# A minibinder at the strand edge of an archaeal GTPase

The surface covered by this 70-residue minibinder lay on an archaeal protein-synthesizing GTPase. It consisted of an exposed β-strand edge flanked by helices and loops, with many nonpolar side chains and a few charged ones around the rim. The binder paired its second strand with that edge and laid its second helix alongside.

Target sequence: MATMLSGSALMDGAMLVIAANETCPQPQTKEHLMALELVGIKKIVIVQNKIDVIPQKEALKHYEQIRSFVKGTIAENAPIIPVSAQKVINMGALVQALDQTIPIPERDPDAEPMMLLARSFDINKPGSSWRDLKGGVIGGSLIRGVLKEGEDIEIRPGRQVQAENRIRWEPIETKITTINAGSKKVAEATPGGLLGIGTKLDPALTKSDALAGQVAGHPGKLPPVWEKARFRVTLMERVVGVSSEMQIEPLKHHEPLMLSVGTAVTVGVVVNTKKDVVEVTLKRPVCAEIGARIAISRQLGGRWRLIGMGVLTE

Starting binder: MYIDFDSDTITNILILIGKNGSVFVKRKKDGSFIVFFDIKNPDGEEETVFVKLKNKDEFGEFLILLLKKR

Here is the predicted structure of the unmutated complex.
Amino acid sequence: MATMLSGSALMDGAMLVIAANETCPQPQTKEHLMALELVGIKKIVIVQNKIDVIPQKEALKHYEQIRSFVKGTIAENAPIIPVSAQKVINMGALVQALDQTIPIPERDPDAEPMMLLARSFDINKPGSSWRDLKGGVIGGSLIRGVLKEGEDIEIRPGRQVQAENRIRWEPIETKITTINAGSKKVAEATPGGLLGIGTKLDPALTKSDALAGQVAGHPGKLPPVWEKARFRVTLMERVVGVSSEMQIEPLKHHEPLMLSVGTAVTVGVVVNTKKDVVEVTLKRPVCAEIGARIAISRQLGGRWRLIGMGVLTE
Amino acid sequence: MYIDFDSDTITNILILIGKNGSVFVKRKKDGSFIVFFDIKNPDGEEETVFVKLKNKDEFGEFLILLLKKR
Repeated sequence: MATMLSGSALMDGAMLVIAANETCPQPQTKEHLMALELVGIKKIVIVQNKIDVIPQKEALKHYEQIRSFVKGTIAENAPIIPVSAQKVINMGALVQALDQTIPIPERDPDAEPMMLLARSFDINKPGSSWRDLKGGVIGGSLIRGVLKEGEDIEIRPGRQVQAENRIRWEPIETKITTINAGSKKVAEATPGGLLGIGTKLDPALTKSDALAGQVAGHPGKLPPVWEKARFRVTLMERVVGVSSEMQIEPLKHHEPLMLSVGTAVTVGVVVNTKKDVVEVTLKRPVCAEIGARIAISRQLGGRWRLIGMGVLTE
Repeated sequence: MYIDFDSDTITNILILIGKNGSVFVKRKKDGSFIVFFDIKNPDGEEETVFVKLKNKDEFGEFLILLLKKR
């Protein structure tokens, strides 16, 4: 779930797959649909798979189960394409539906670049000589603007600096040394794919995904870093993936929440609730714009369960 | 992990797809598709896979392979 929420911020549409030989909805299907709503994916195609293993009459009943399930959701008007991958039935119609439903995104190359980091690495081999050491690598997706080889970049929240009884976060500044778009080395990066960016950073700063969840862009041009956040909350009516009788209770003071914002995942402790607005203190700060979507999870039965979404207000 | 479509490679990768795997789609101006999903590596760690599909034909082949697993 957390990985899916982080990755889905980078995509334009989704395919929701439902097997015709299973009752709809399954718990996993509910979770996926709610996650799509929370991250703001609005272009959905529903695939009714395995129609070859049941009678046509049962497939039609299952189709109605799907329609009933998505009524009132973001997927209410999504096309439902019955297919059989085993018998290669209706696969052309599925491709056509995906082609027609999921748009080619517009790009603004003049926008200030903003890259969401999903990974970071040390690519040096153990025992490398100091002359051969390569700088740290960051990986992720550029959601707007253009980054070029040789440019200075800033990464927020950056690195943690401990001073006596106080932990502070300092932005990291570095220089782009290489850019790889997938497997290809390029001189500049544009939105629309996965990037690997070599930097002049000490590899100790990028090792083992230490910068995952952070944001890179031009120095001084990134969104604010939030150590405390206020957001407008929409809670779901019931918890997905548990008993159908469990209702979602209001957020409480001092309650820990798992919050997903872009590629960032952090814990927020509730310090104030009033109406539909919540204020939290974040255990790990987040670089985000006002209006950013926040997936909100509560710990229930030893597991983090999705309970709603927020929109960052300050 | 970023890969270009290859039927044998994708078949092997899809063995690792979890039952809760969602498939996300990005469209590019040149008519290609990028699909994105999670796998669980043998060491138990989750990894995100991005597959580049150069046109609708490769996209259709990918969908057949994926949906045979789902």

All structures and effects on binding described here were computed, not measured in an experiment. Each mutant was made from the best design so far, called the incumbent, and compared with it.

## The rim of the interface

The edit K56R left the modelled interface about the same. On the binder's second helix, K56 had touched target V95 and formed a salt bridge with target D99. Arginine kept the first contact but lost the bridge, while a few contacts shifted elsewhere. This particular charge pair therefore seemed dispensable, and the starting design remained the incumbent.

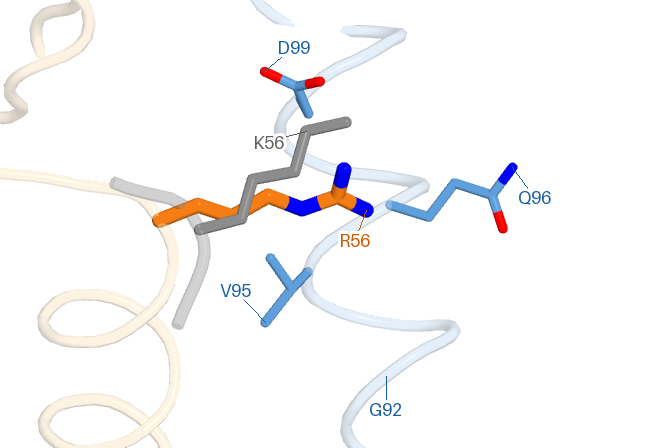
K56R is shown near target V95 and D99, with the old side chain in gray, the new one in orange and target residues in blue. Each close-up shows one of several predicted models, with close polar atoms joined by dashes; the description keeps to bonds found in a majority of the models.

With Y2V, in the binder's first strand, the modelled interface held steady. Tyrosine had rested against target L194, whereas the smaller valine only grazed target R119, and binder F50 gained a contact with target M11. The aromatic ring apparently contributed little that could not be replaced. The edit was not kept.

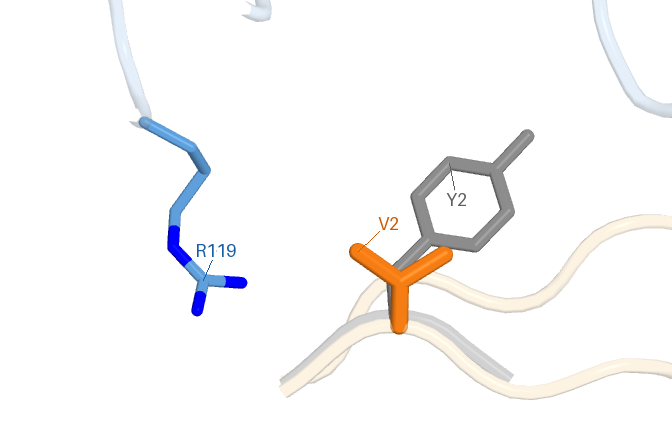
Y2V is shown beside target R119, with the old binder laid onto the new pose.

K19R made no appreciable difference to the modelled interface. Lysine in this binder loop had brushed target Q28, and arginine reached target Q28 and H32 just as lightly. Neighbouring binder N20 gained a hydrogen bond to target H32, but this exchange of one positive side chain for another did not displace the incumbent.

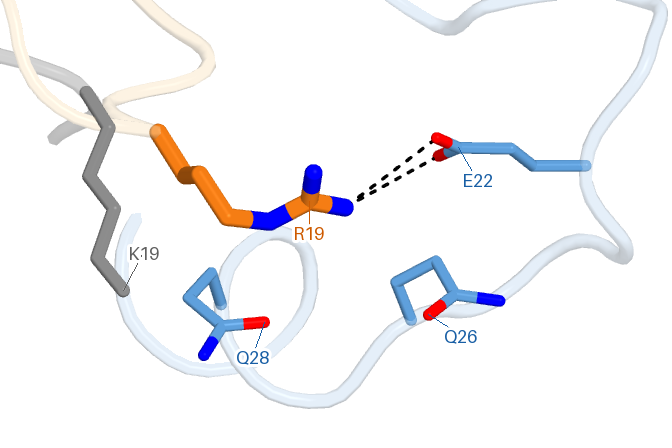
K19R is shown with target E22, Q26 and Q28.

## The paired strand and the helix beside it

Under V23E/K26S/L66S, the modelled interface deteriorated sharply. Binder V23 had shared a backbone hydrogen bond with target M15 and lain against its side chain. Binder K26 had met target M11 and G192, while binder L66 had skimmed target M15. The mutant could not be placed reliably, so its contacts were unknown. Burying a charged glutamate beside methionine was a plausible cost, though the edits could not be judged separately.

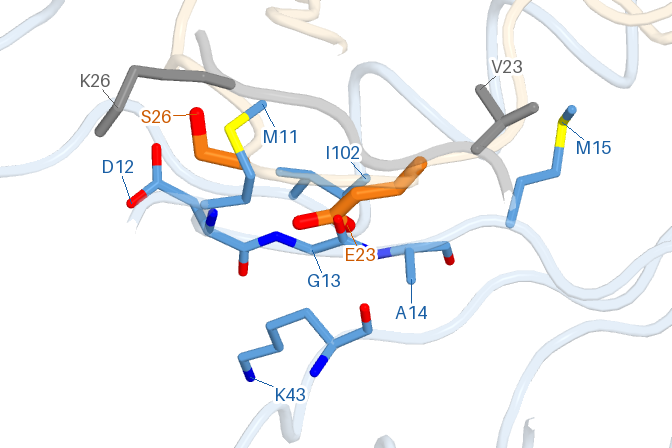
V23E and K26S are shown near target M11, D12 and M15, with the mutant laid onto the earlier design's pose.

The modelled interface was essentially unchanged by L66F. The larger ring on the binder's second helix turned leucine's glancing approach to target M15 into a fuller contact. Added nonpolar contact evidently did not guarantee a predicted gain, and the incumbent kept its leucine.

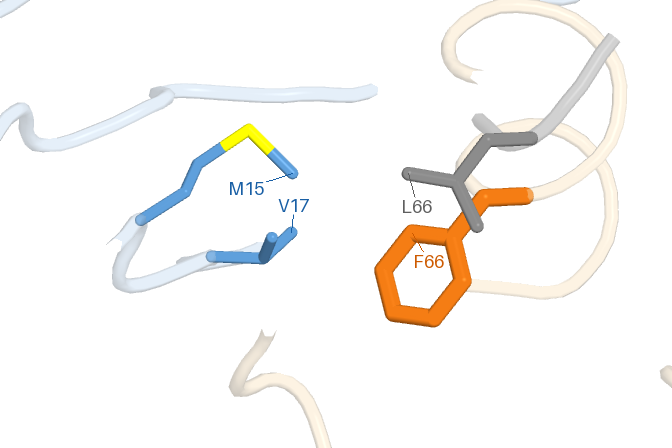
L66F is shown beside target M15 and V17.

V25F/R27L/F36Y made the modelled interface deteriorate. Binder V25 had paired with the backbone of target D12 and G13 and touched target I102. Binder R27 had formed a salt bridge with target D99 and hydrogen bonds to the target backbone at D99 and I102, and binder F36 had covered target G7, S8 and M11. No dependable arrangement emerged for the mutant. Leucine's inability to make arginine's polar bonds may have mattered, as may crowding by the new phenylalanine or the added tyrosine hydroxyl.

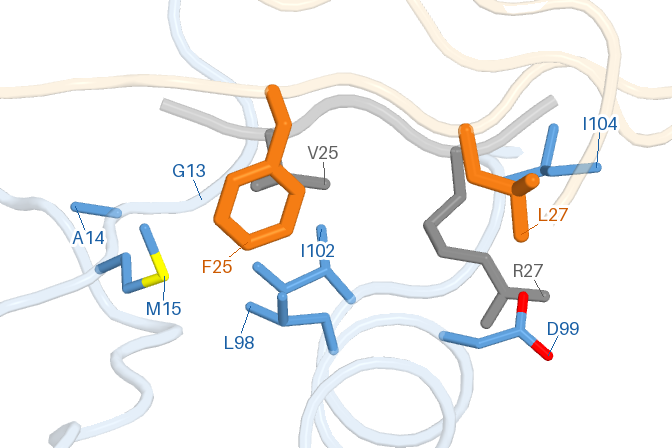
V25F and R27L are shown among target G13, D99, I102 and I104.

The modelled interface also deteriorated with the single edit L67V. Near the end of the binder's second helix, leucine had nestled among target V17, V47, N49 and M91, with a backbone hydrogen bond to N49. The mutant's position on the target was uncertain. Valine, shorter and branched close to the backbone, probably reached this hollow less well and suited the helix less. The starting design still stood.

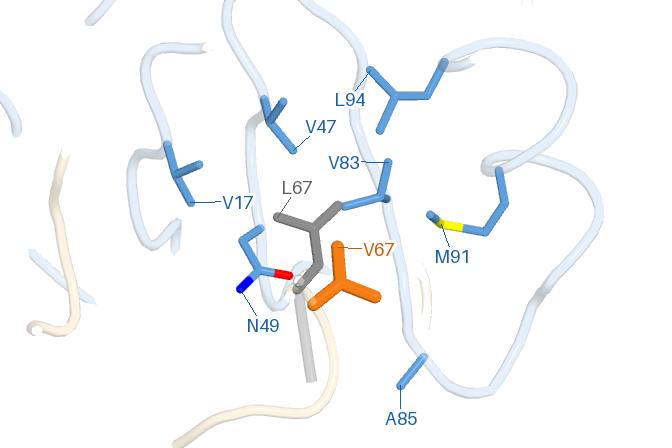
L67V is shown with target V17, V47, N49 and M91.

With V23L, the modelled interface improved, and this mutant became the incumbent. In the binder's paired strand, both residues made a backbone hydrogen bond with target M15 and leaned on that residue. The contacts alone thus did not explain the gain, although leucine's longer reach may have given a closer fit against the flexible methionine.

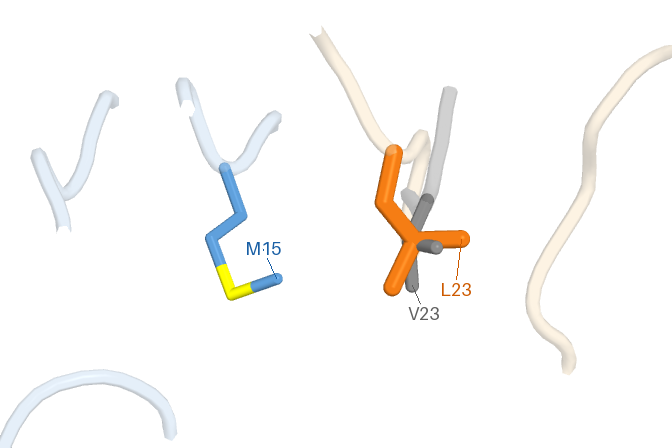
V23L is shown next to target M15.

K26L, made on this new background, caused the modelled interface to deteriorate and was dropped. In the incumbent, binder K26 had donated a hydrogen bond to the backbone of target L10 and touched target G192, despite lying near the like charge of target R107. Leucine instead met target L194, and the binder sat differently. Losing the amino group may have removed a bond that helped position the strand.

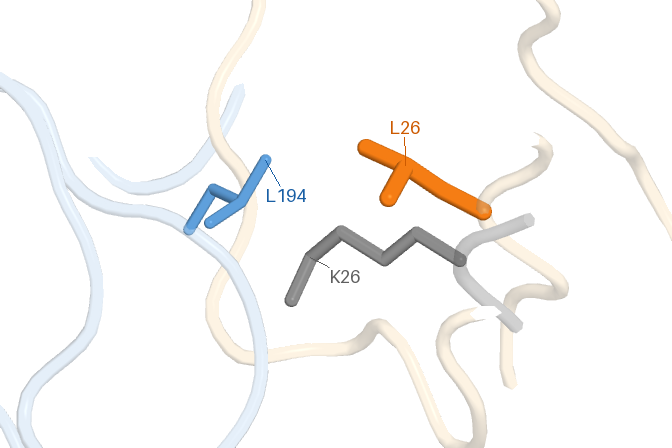
K26L is shown with target L194, with the old binder laid onto the new pose.

A large deterioration of the modelled interface followed L23V/V25N/L63W. These edits shortened the side chain facing target M15, put a polar amide where valine had touched target I102, and placed a bulky indole where leucine had fitted among target M15, L94 and L98. The prediction gave no trustworthy placement. Crowding and lost nonpolar contact were both reasonable suspects, but neither was isolated, and the incumbent stayed.

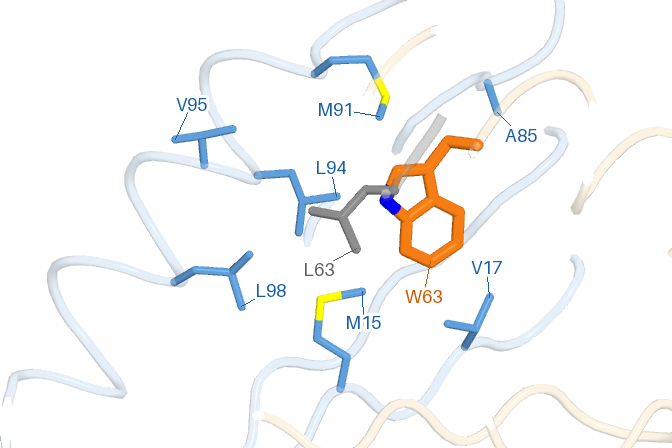
L63W is shown among target M15, M91, L94 and L98.

F24M neither improved nor worsened the modelled interface appreciably. In the paired strand, binder F24 had contacted target M4, L5, M11, A14 and L36. Methionine occupied much the same pocket, meeting target M4, S8, M11 and L36, while a backbone hydrogen bond from binder G21 to target H32 disappeared. A flexible nonpolar chain seemed able to stand in for the ring, but phenylalanine was retained.

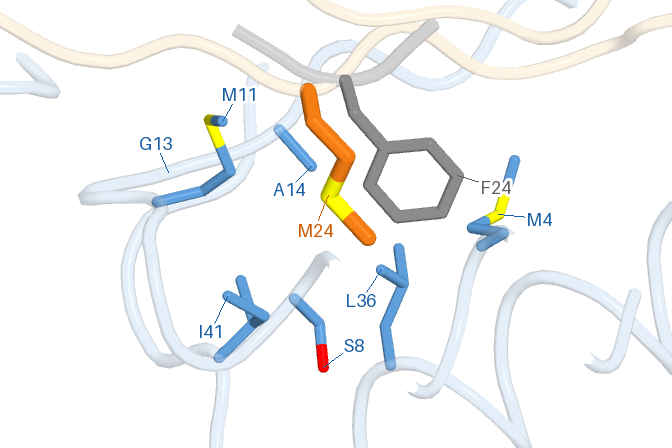
F24M is shown with target M4, S8, M11 and L36.

## The binder's tail and sheet

R70L improved the modelled interface and joined V23L in the incumbent. At the binder's C-terminus, arginine and leucine each touched target V17 and made a backbone hydrogen bond to target K50, so no new contact accounted for the result. Leucine may have suited the nonpolar valine better while removing a positive charge near the target's lysine.

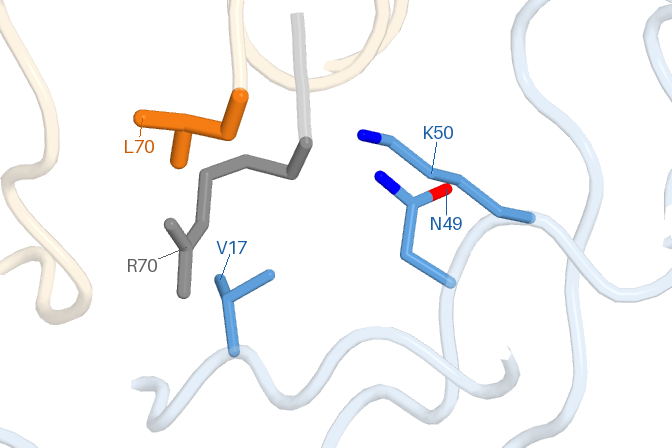
R70L is shown beside target V17, N49 and K50.

On the reversion L23V, the modelled interface deteriorated. The backbone bond and side-chain contact with target M15 persisted, and binder K29 even gained a contact with target I104. Although the contacts again offered no explanation, leucine had now outperformed valine in two backgrounds, and it stayed.

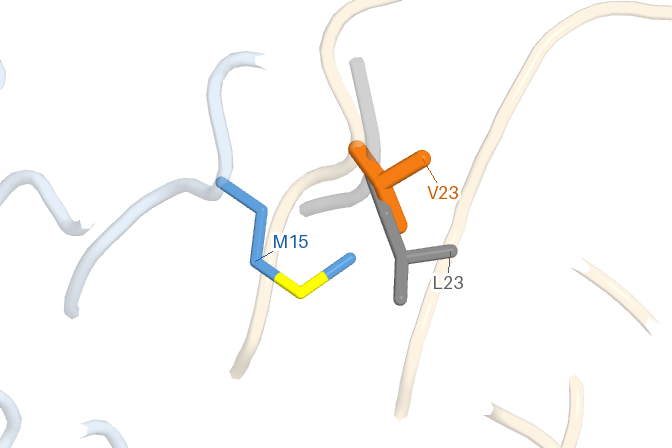
L23V is shown next to target M15.

F36Q led to a deterioration of the modelled interface. From the binder's third strand, phenylalanine had lain against target S8 and M11. Glutamine found no consistent partner, and the binder adopted another pose. The ring may have steadied this side of the sheet in the incumbent, which remained unchanged.

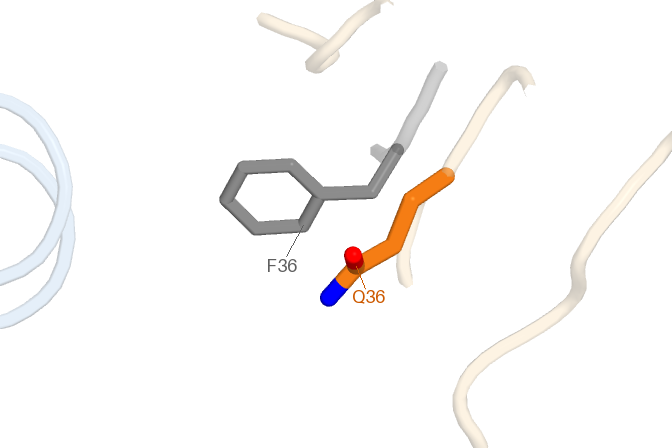
F36Q is shown with the old binder laid onto the new pose and no target residue close enough to be drawn.

With S22K/F36Q/G60K, the modelled interface improved, and all three edits were carried forward. Binder S22 had touched target H32, and lysine extended that contact to target A35. On the second helix, binder G60 had scarcely reached target V95, whereas lysine lay against target M91 and V95, presumably using its long hydrocarbon stem. Binder Q36 kept the contact with target M11 but lost that with S8. Since F36Q alone had been unfavorable, one or both lysines probably offset it or changed its setting, though their shares could not be separated.

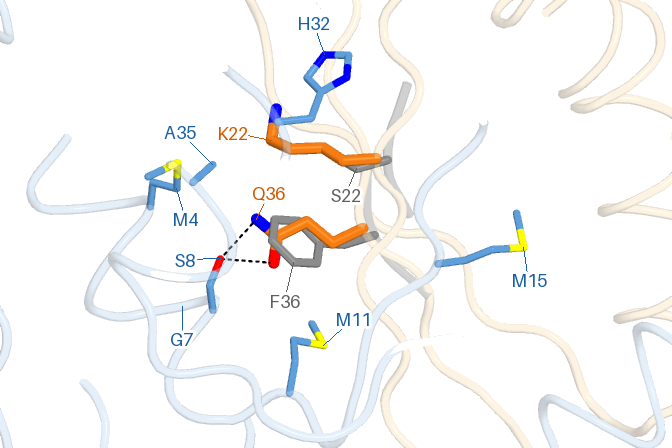
S22K and F36Q are shown with target S8, M11, H32 and A35.

## The interface as a whole

The best design overall carried S22K/V23L/F36Q/G60K/R70L. Its modelled interface was greatly improved over that of the start, and its placement was predicted with confidence.

Final binder: MYIDFDSDTITNILILIGKNGKLFVKRKKDGSFIVQFDIKNPDGEEETVFVKLKNKDEFKEFLILLLKKL

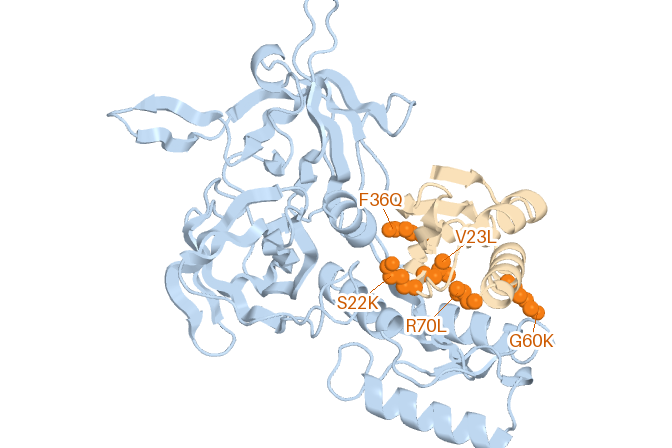
The whole final complex is shown with the target in pale blue, the binder in pale orange and the side chains that differ from the start as orange spheres.

The predictions favored a binder that paired its backbone with target D12, G13, M15 and V17 and covered the adjoining surfaces with nonpolar side chains. Along the binder's strand, leucine was preferred to valine at position 23, and either phenylalanine or methionine served at 24. Lysine did better than leucine at 26, where it could bond to the target backbone. Binder V25 and R27 addressed the region around target D99 and I102, although neither was tested alone.

On the binder's helix, F59, L63, I64 and L67 covered the nonpolar patch around target M15, V17, M91, L94 and L98. The predictions favored leucine over valine at binder position 67 and over arginine at 70. Lysines at binder positions 22 and 60 were favored as part of a combination, the only setting in which glutamine at 36 was accommodated.

The changes to avoid, by these predictions, were shortening binder L23 or L67, replacing K26 with leucine, and exchanging F36 for glutamine on its own. Combined edits also cast less specific suspicion on an acid at binder position 23, a polar or bulky residue at 25, loss of arginine at 27 and tryptophan at 63.